# Side-chain replacements in a minibinder against 2-iminobutanoate/2-iminopropanoate deaminase

The target was 2-iminobutanoate/2-iminopropanoate deaminase from Pseudomonadota.

Target sequence: MDMKFIKVPDLPEPAGHYSPAVSANGFVFVAGQLPRDAHGVVPAGIDAQVRQAFANVDAVLRAAGSSLERIVSVTVYVTDIDNWPTVNAAYAAVLGNHKPARTIAVSPQLHFGCLLELQVVALA

Starting binder sequence: SREDEELEERLNAQLRALEAREFELEDQIHRAGGAERARLKAQLQATQEEYRRVYDEWPAVKERLRAQ

The two are predicted to dock like this:
């Protein structure tokens, strides 16, 4: 089994014990992406956070030779289920006609006050 | 150049250390109250400002290496 530990060229290696993504057996497993930009800023508002989190996913996928259109599974962690309709609208706007398998889960608190986090698996 | 390679490595290491410190401070703030929480928040802000300063230097170094 060949595993590739993905590095994103324009970001430093993570400080924690994880890789941005691992590629194996034709799949890319993306580490959870908080809606923080490269400077650690969390944008205000749910729509901006969804877009930032997907921008982070896209950067990791592209570093692995993949893309948002190749996502097969998304787990969306939200801190408050009452936010889901707003999160879902932004999510659908980002993915358009691409409808990967999806799970929604509640995680009551995320680092830095983030309102959502994305966990993604894509085709390589 | 070799100087740029060494600088890039140092900046990468600094960014990783600052990120680790940032998460440590976030966890400590979660458990703290009162004046201790206020002091930790000031330290977190300083850590985030330093990260941004170092990160803003890092892409220029990487671009110089790519251009070689």
């Amino acid at each position: 089994m060949d595993m590739k530990f993905i590095k994103v060229p324009d970001l430093p290696e993570p400080a924690g014990h994880y890789s941005p993504a691992v590629s194996a057996n034709g799949f890319v497993f993306v580490a959870g992406q908080l809606p923080r930009d490269a400077h650690g800023v969390v944008p205000a508002g749910i729509d901006a956070q969804v877009r930032q989190a997907f921008a982070n996913v896209d950067a990791v996928l592209r570093a692995a030779g993949s893309s948002l259109e190749r996502i097969v599974s998304v787990t969306v962690y939200v801190t408050d289920i009452d936010n889901w309709p707003t999160v879902n609208a932004a999510y659908a706007a980002v993915l358009g006609n691409h409808k990967p398998a999806r799970t929604i889960a509640v995680s009551p608190q995320l680092h830095f006050g983030c309102l959502l986090e994305l966990q993604v698996v894509a085709l390589a | 150049s070799r100087e740029d390679e060494e600088l890039e490595e140092r900046l990468n290491a600094q960014l990783r250390a600052l990120e680790a410190r940032e998460f440590e401070l976030e966890d400590q703030i979660h458990r703290a109250g009162g004046a201790e929480r206020a002091r930790l928040k000031a330290q977190l802000q300083a850590t985030q400002e330093e990260y941004r300063r170092v990160y803003d230097e890092w892409p220029a170094v990487k671009e110089r290496l790519r251009a070689q």

All structures and outcomes were computed rather than measured, and real binding may differ.

## Phe23Tyr

Phe23Tyr, in the binder's first helix, left predicted binding essentially unchanged, and the starting design remained the running best. Both rings lay against target His111 and Phe112, and the added hydroxyl made no new contact.

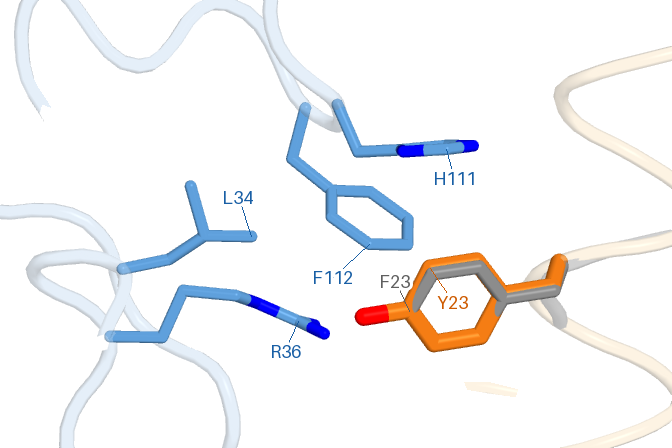
Phe23Tyr beside target Arg36, His111 and Phe112, with the old side chain gray, the new one orange and target residues blue. Dashes in these pictures mark polar contacts in a single prediction; the text goes by what most predictions agree on, which may be fewer bonds.

## Glu26Phe

The calculation strongly disfavored Glu26Phe. This first-helix glutamate had rested against target His111 and Phe112 and hydrogen-bonded to the Phe112 backbone, whereas the mutant could not be placed reliably. A phenyl ring cannot supply that bond, which may explain the loss.

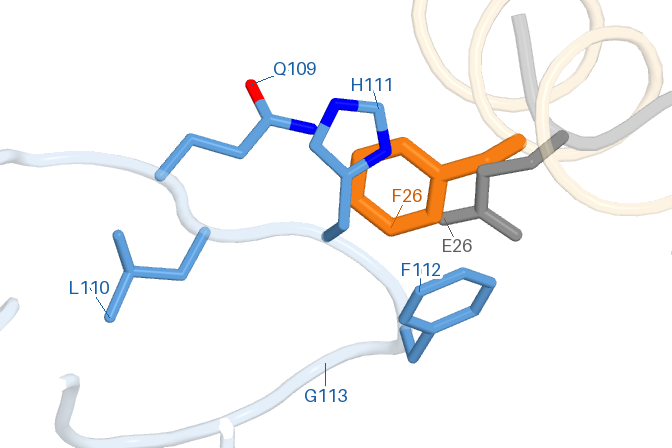
Glu26Phe beside the target loop from Gln109 to Gly113.

## Arg16Ile

The predicted effect of Arg16Ile, in the first helix, was neutral, and it was not kept. Isoleucine preserved contact with target Glu13 and reached Ala15, but gave up a hydrogen bond to the target's Pro14 backbone. A new bond between binder Asp27 and target His111 may have helped compensate.

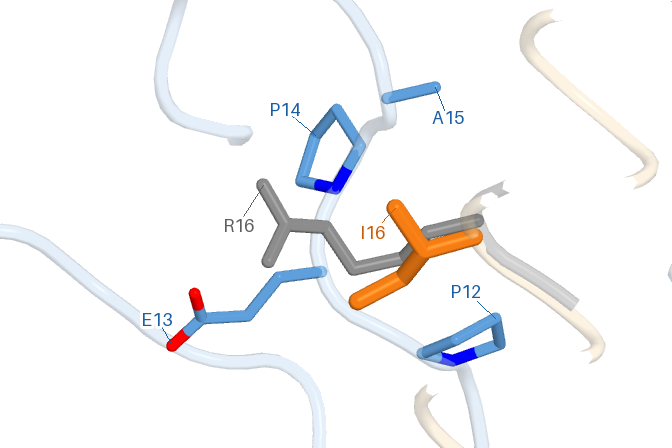
Arg16Ile with target Pro12, Glu13, Pro14 and Ala15.

## Glu26Leu

Glu26Leu was predicted to weaken binding greatly. The glutamate's contacts with target His111 and Phe112 gave way to an uncertain binding mode. Since leucine is smaller than phenylalanine, the missing carboxylate seemed a likelier cause than bulk alone.

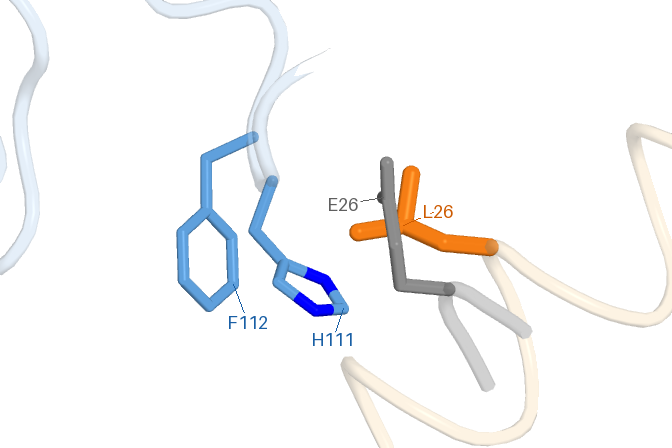
Glu26Leu next to target His111 and Phe112.

## Tyr55His

In the second helix, Tyr55His had a large negative predicted effect. Tyrosine had hydrogen-bonded to the backbone of target Asp10 while touching target Pro12, Ala38 and His39. No dependable complex emerged with histidine, perhaps because its shorter side chain could not bridge these two loops.

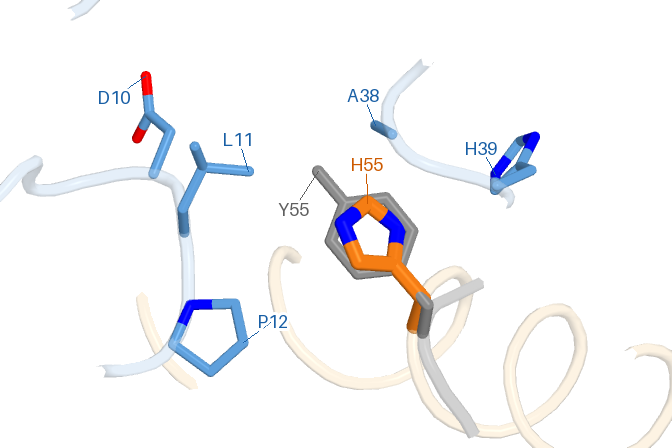
Tyr55His among target Asp10, Pro12, Ala38 and His39.

## Glu26Arg and Gln48Lys

Together, Glu26Arg and Gln48Lys were heavily disfavored by the calculation, and the binder's placement became unclear. Binder Gln48, in the second helix, had only grazed target Arg36 and Phe112. Reversing the charge at the better-connected position 26 was a plausible cause, though it was not tested alone.

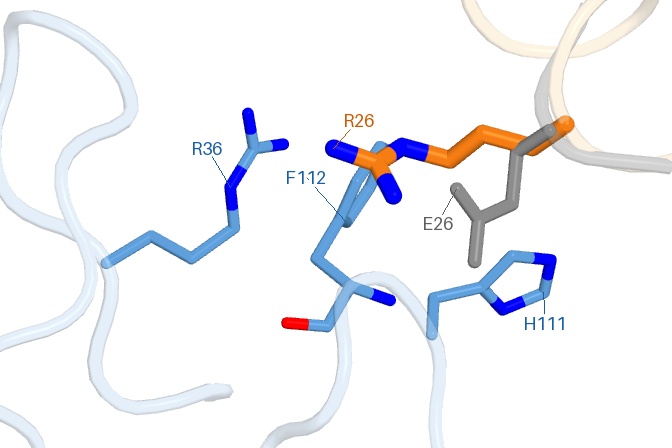
Glu26Arg, laid onto the earlier design's pose, with target Arg36, His111 and Phe112.

## Ala20Leu and Lys62Tyr

The mutant carrying Ala20Leu and Lys62Tyr was predicted to bind much more weakly. First-helix position 20 stayed in marginal contact with target Ala15. In the second helix, tyrosine lost lysine's hydrogen bond to the target's Pro9 backbone and merely brushed Pro9 and Asp10. Binder Tyr55 gained contact with target Leu11, but binder Glu63 came near target Asp10, suggesting repulsion between the acids. Neither replacement could be blamed separately.

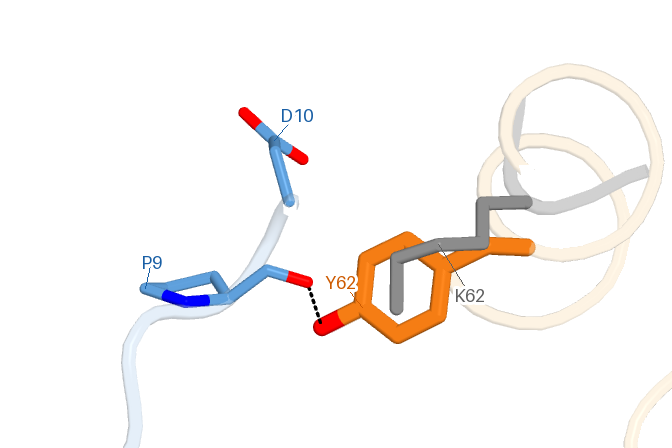
Lys62Tyr near target Pro9 and Asp10.

## Glu26Arg and Tyr51Leu

Pairing Glu26Arg with Tyr51Leu had a strongly negative predicted effect and yielded no trustworthy arrangement of the chains. Binder Tyr51, in the second helix, had made only slight contact with target Pro12 and Ala38. The result fitted a need for an acid at position 26, without excluding a cost from Tyr51Leu.

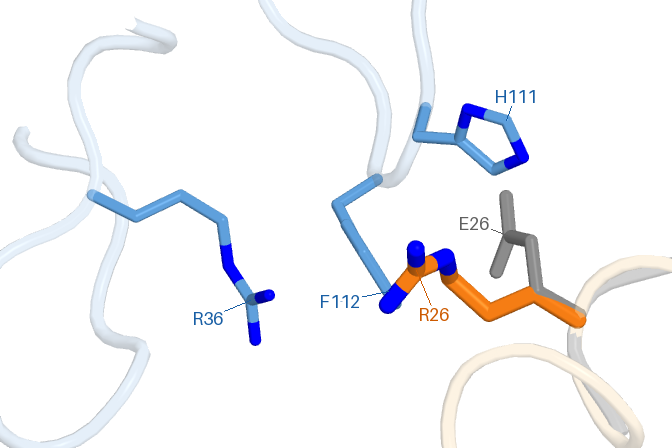
Glu26Arg, superimposed on the earlier design's pose, beside target Arg36, His111 and Phe112.

## Lys62Ile

Lys62Ile was predicted to weaken binding. Isoleucine skimmed target Pro9 and Asp10 without lysine's backbone hydrogen bond, and binder Glu19 lost its bond to target Ala15. New bonds from binder Asp27 to target His111 and binder Trp58 to the target's Asp10 backbone did not compensate. Like tyrosine, isoleucine removed a positive charge that may suit the neighborhood of Asp10.

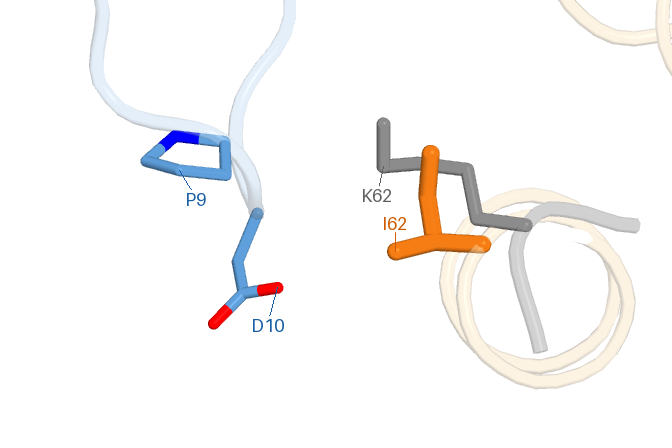
Lys62Ile beside target Pro9 and Asp10.

## Glu26Asp and His30Met

The calculation favored Glu26Asp with His30Met, and this mutant became the running best. Aspartate kept glutamate's contacts, including the bond to the target's Phe112 backbone, and added a hydrogen bond to target His111. One helical turn away, methionine exchanged histidine's hydrogen bond to target Gln109 for packing against Gln109 and His111.

Elsewhere, binder Leu44 met target Phe112, while binder Arg52 lost its bond to the target's His39 backbone. A shorter acid and a flexible nonpolar neighbor may have fitted the His111 loop more closely, but their contributions were not separated.

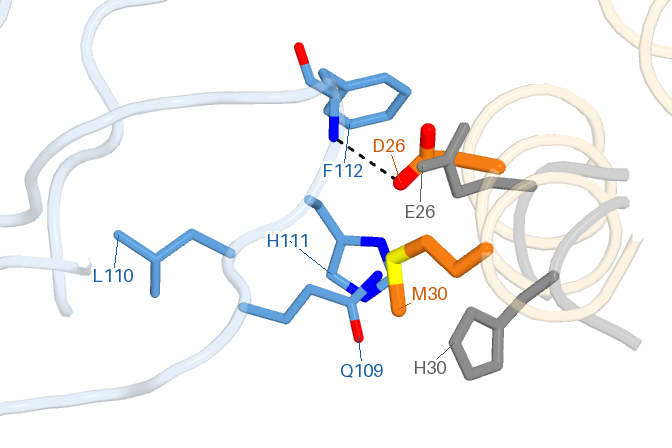
Glu26Asp and His30Met with target Gln109, Leu110, His111 and Phe112.

## Asp26His and Asp56Ile

Against the new running best, Asp26His with Asp56Ile was predicted to weaken binding sharply. Binder Asp26 had hydrogen-bonded to target His111 and Phe112, and second-helix Asp56 to target His39. Without both acids, the binder had no well-defined position. Earlier mutants pointed toward position 26 as a likely contributor.

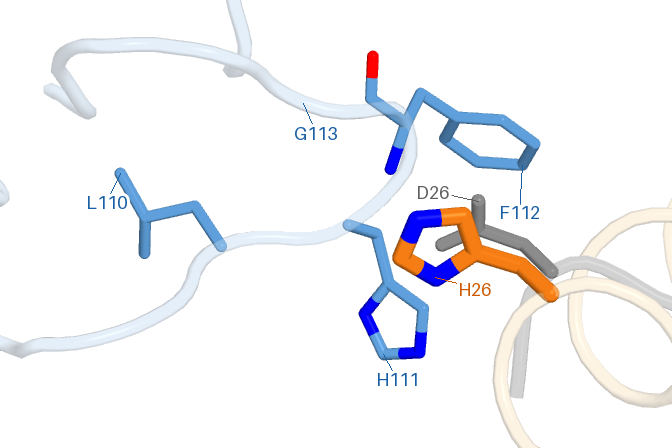
Asp26His alongside target Leu110, His111, Phe112 and Gly113.

## Glu19Leu and Tyr55Ser

The predicted effect of Glu19Leu with Tyr55Ser was negative. In the first helix, leucine still touched target Ala15 but could not bond to its backbone. Serine hydrogen-bonded to target His39, abandoning tyrosine's bond to target Asp10 and its packing against Ala38 and His39. Either set of losses might have outweighed the gains, which included a bond from binder Asn12 to the target's Glu13 backbone.

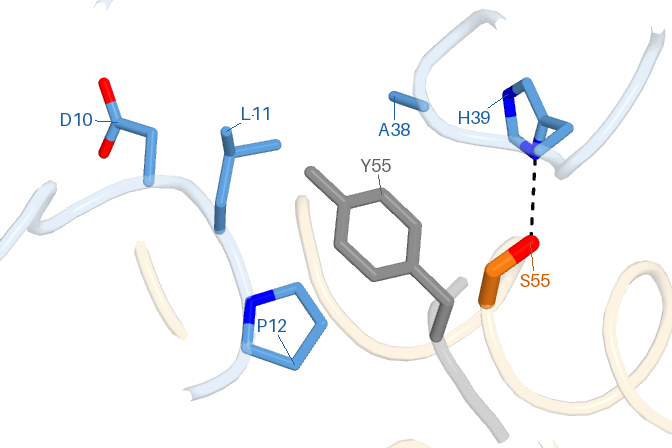
Tyr55Ser with target Asp10, Pro12, Ala38 and His39.

## Arg52Leu

Arg52Leu, in the second helix, was disfavored by the calculation. Leucine lay against target His39 as arginine had, but binder Asp56 lost its hydrogen bond to that histidine. Arginine may have helped organize this polar patch, one turn from the aspartate.

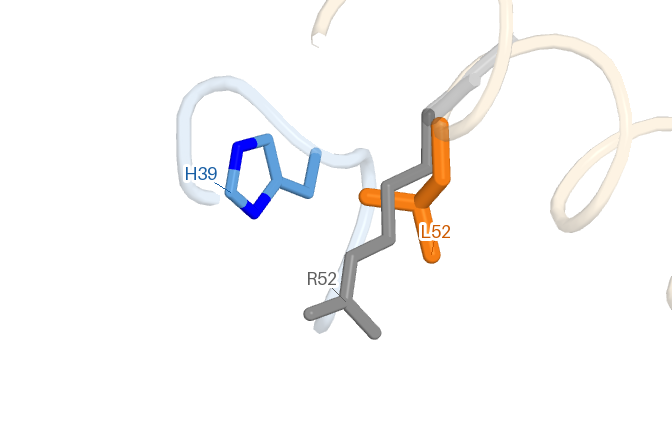
Arg52Leu next to target His39.

## Asp26Glu and Asp56Pro

Asp26Glu with Asp56Pro made little predicted difference, so the running best stood. Glutamate retained the bond to the target's Phe112 backbone but not that to His111, and proline made no lasting target contact. Binder Lys62 also lost its bond to target Pro9.

New hydrogen bonds possibly offset these losses, linking binder Asn12, Asp27 and Arg52 to target Glu13, His111 and His39, respectively. Neither the Asp56 bond nor the Lys62 bond therefore appeared indispensable.

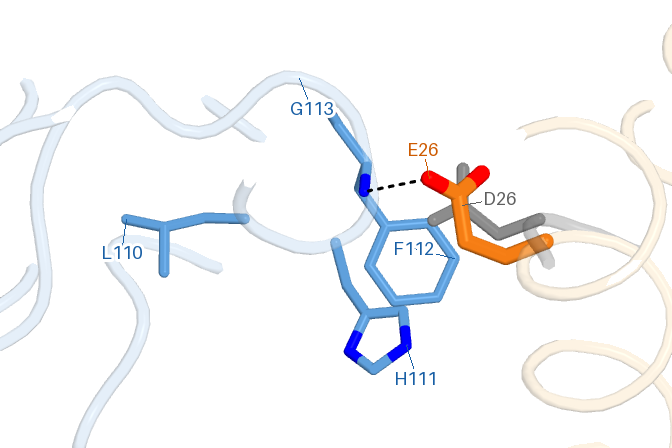
Asp26Glu beside the target loop from Leu110 to Gly113.

## Asp26Val and Trp58Ile

A large negative predicted effect followed Asp26Val with Trp58Ile, and the modelled complex became unreliable. Valine removed the acid that had bonded to target His111 and Phe112. In the second helix, isoleucine replaced a broad ring that had covered target Asp10, Leu11 and Pro12. The importance of that tryptophan alone remained unresolved.

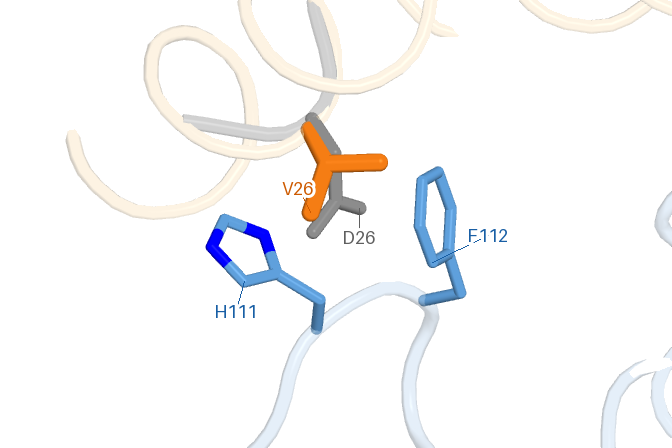
Asp26Val, laid onto the earlier design's pose, with target His111 and Phe112.

## Asn12His

Asn12His was predicted to strengthen binding and joined Asp26 and Met30 in the running best. This first-helix asparagine had only lightly touched target Pro12 and Glu13. Histidine settled against both and hydrogen-bonded to the Glu13 backbone, suggesting that a polar ring suited the loop by offering a flat surface and a bonding group together.

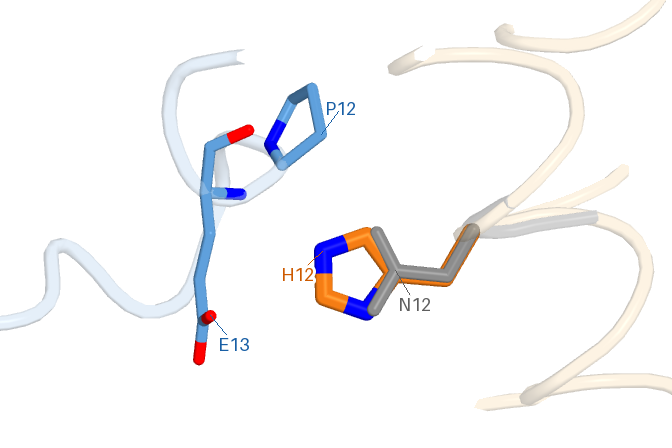
Asn12His beside target Pro12 and Glu13.

## Pro59Ile

Pro59Ile had a positive predicted effect and was also carried forward. Proline had made no persistent target contact, whereas isoleucine leaned on target Asp10, with which binder Trp58 regained contact. Removing proline may also have steadied the second helix by restoring a backbone hydrogen-bond donor.

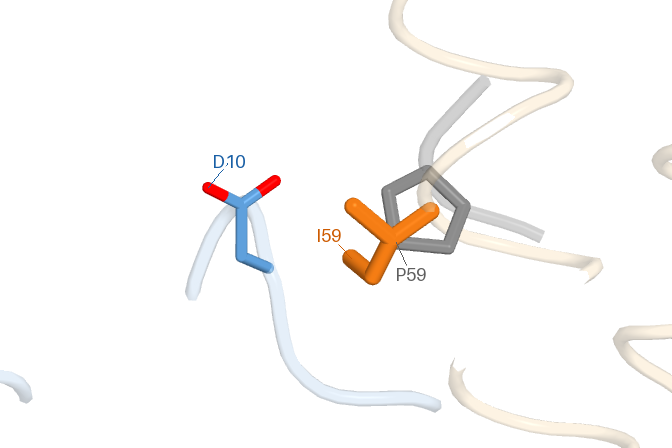
Pro59Ile next to target Asp10.

## Asn12His, Glu26Asp, His30Met and Pro59Ile combined

The overall best design carried these four replacements. The calculation favored it strongly over the start, and its interface was predicted with confidence.

Final binder sequence: SREDEELEERLHAQLRALEAREFELDDQIMRAGGAERARLKAQLQATQEEYRRVYDEWIAVKERLRAQ

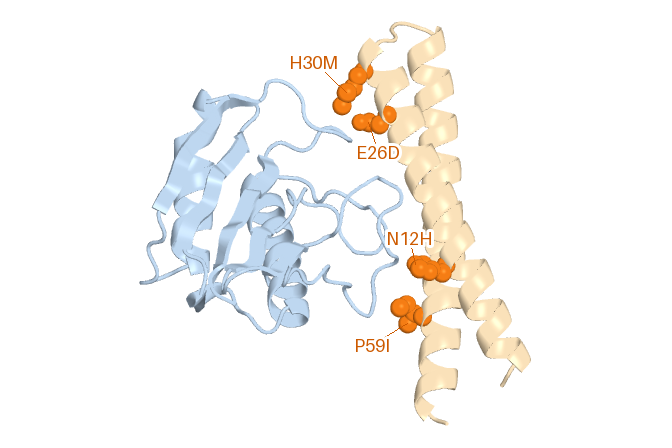
The whole final complex, with the target pale blue, the binder pale orange and side chains differing from the start as orange spheres.

## What the predictions favored

The clearest preference was for aspartate or glutamate at binder position 26, bonded to the target's Phe112 backbone. Around it, the predictions accepted phenylalanine or tyrosine at 23 and favored methionine at 30 in combination with Asp26.

Along the target's Pro9 to Ala15 loop, they favored a polar ring at binder position 12, isoleucine over proline at 59, lysine at 62, and a tyrosine at 55 that also reached target His39, where binder Arg52 was preferred to leucine. Binder Glu19 and Trp58 were never varied alone, and the salt bridges from binder Glu22 and Arg66 to target Arg36 and Asp10 went untested.

The predictions argued against removing the acid at 26, shortening Tyr55, or placing uncharged, hydrophobic side chains at 52 and 62. Added packing was favored where the backbone bonds from positions 26 and 55 survived.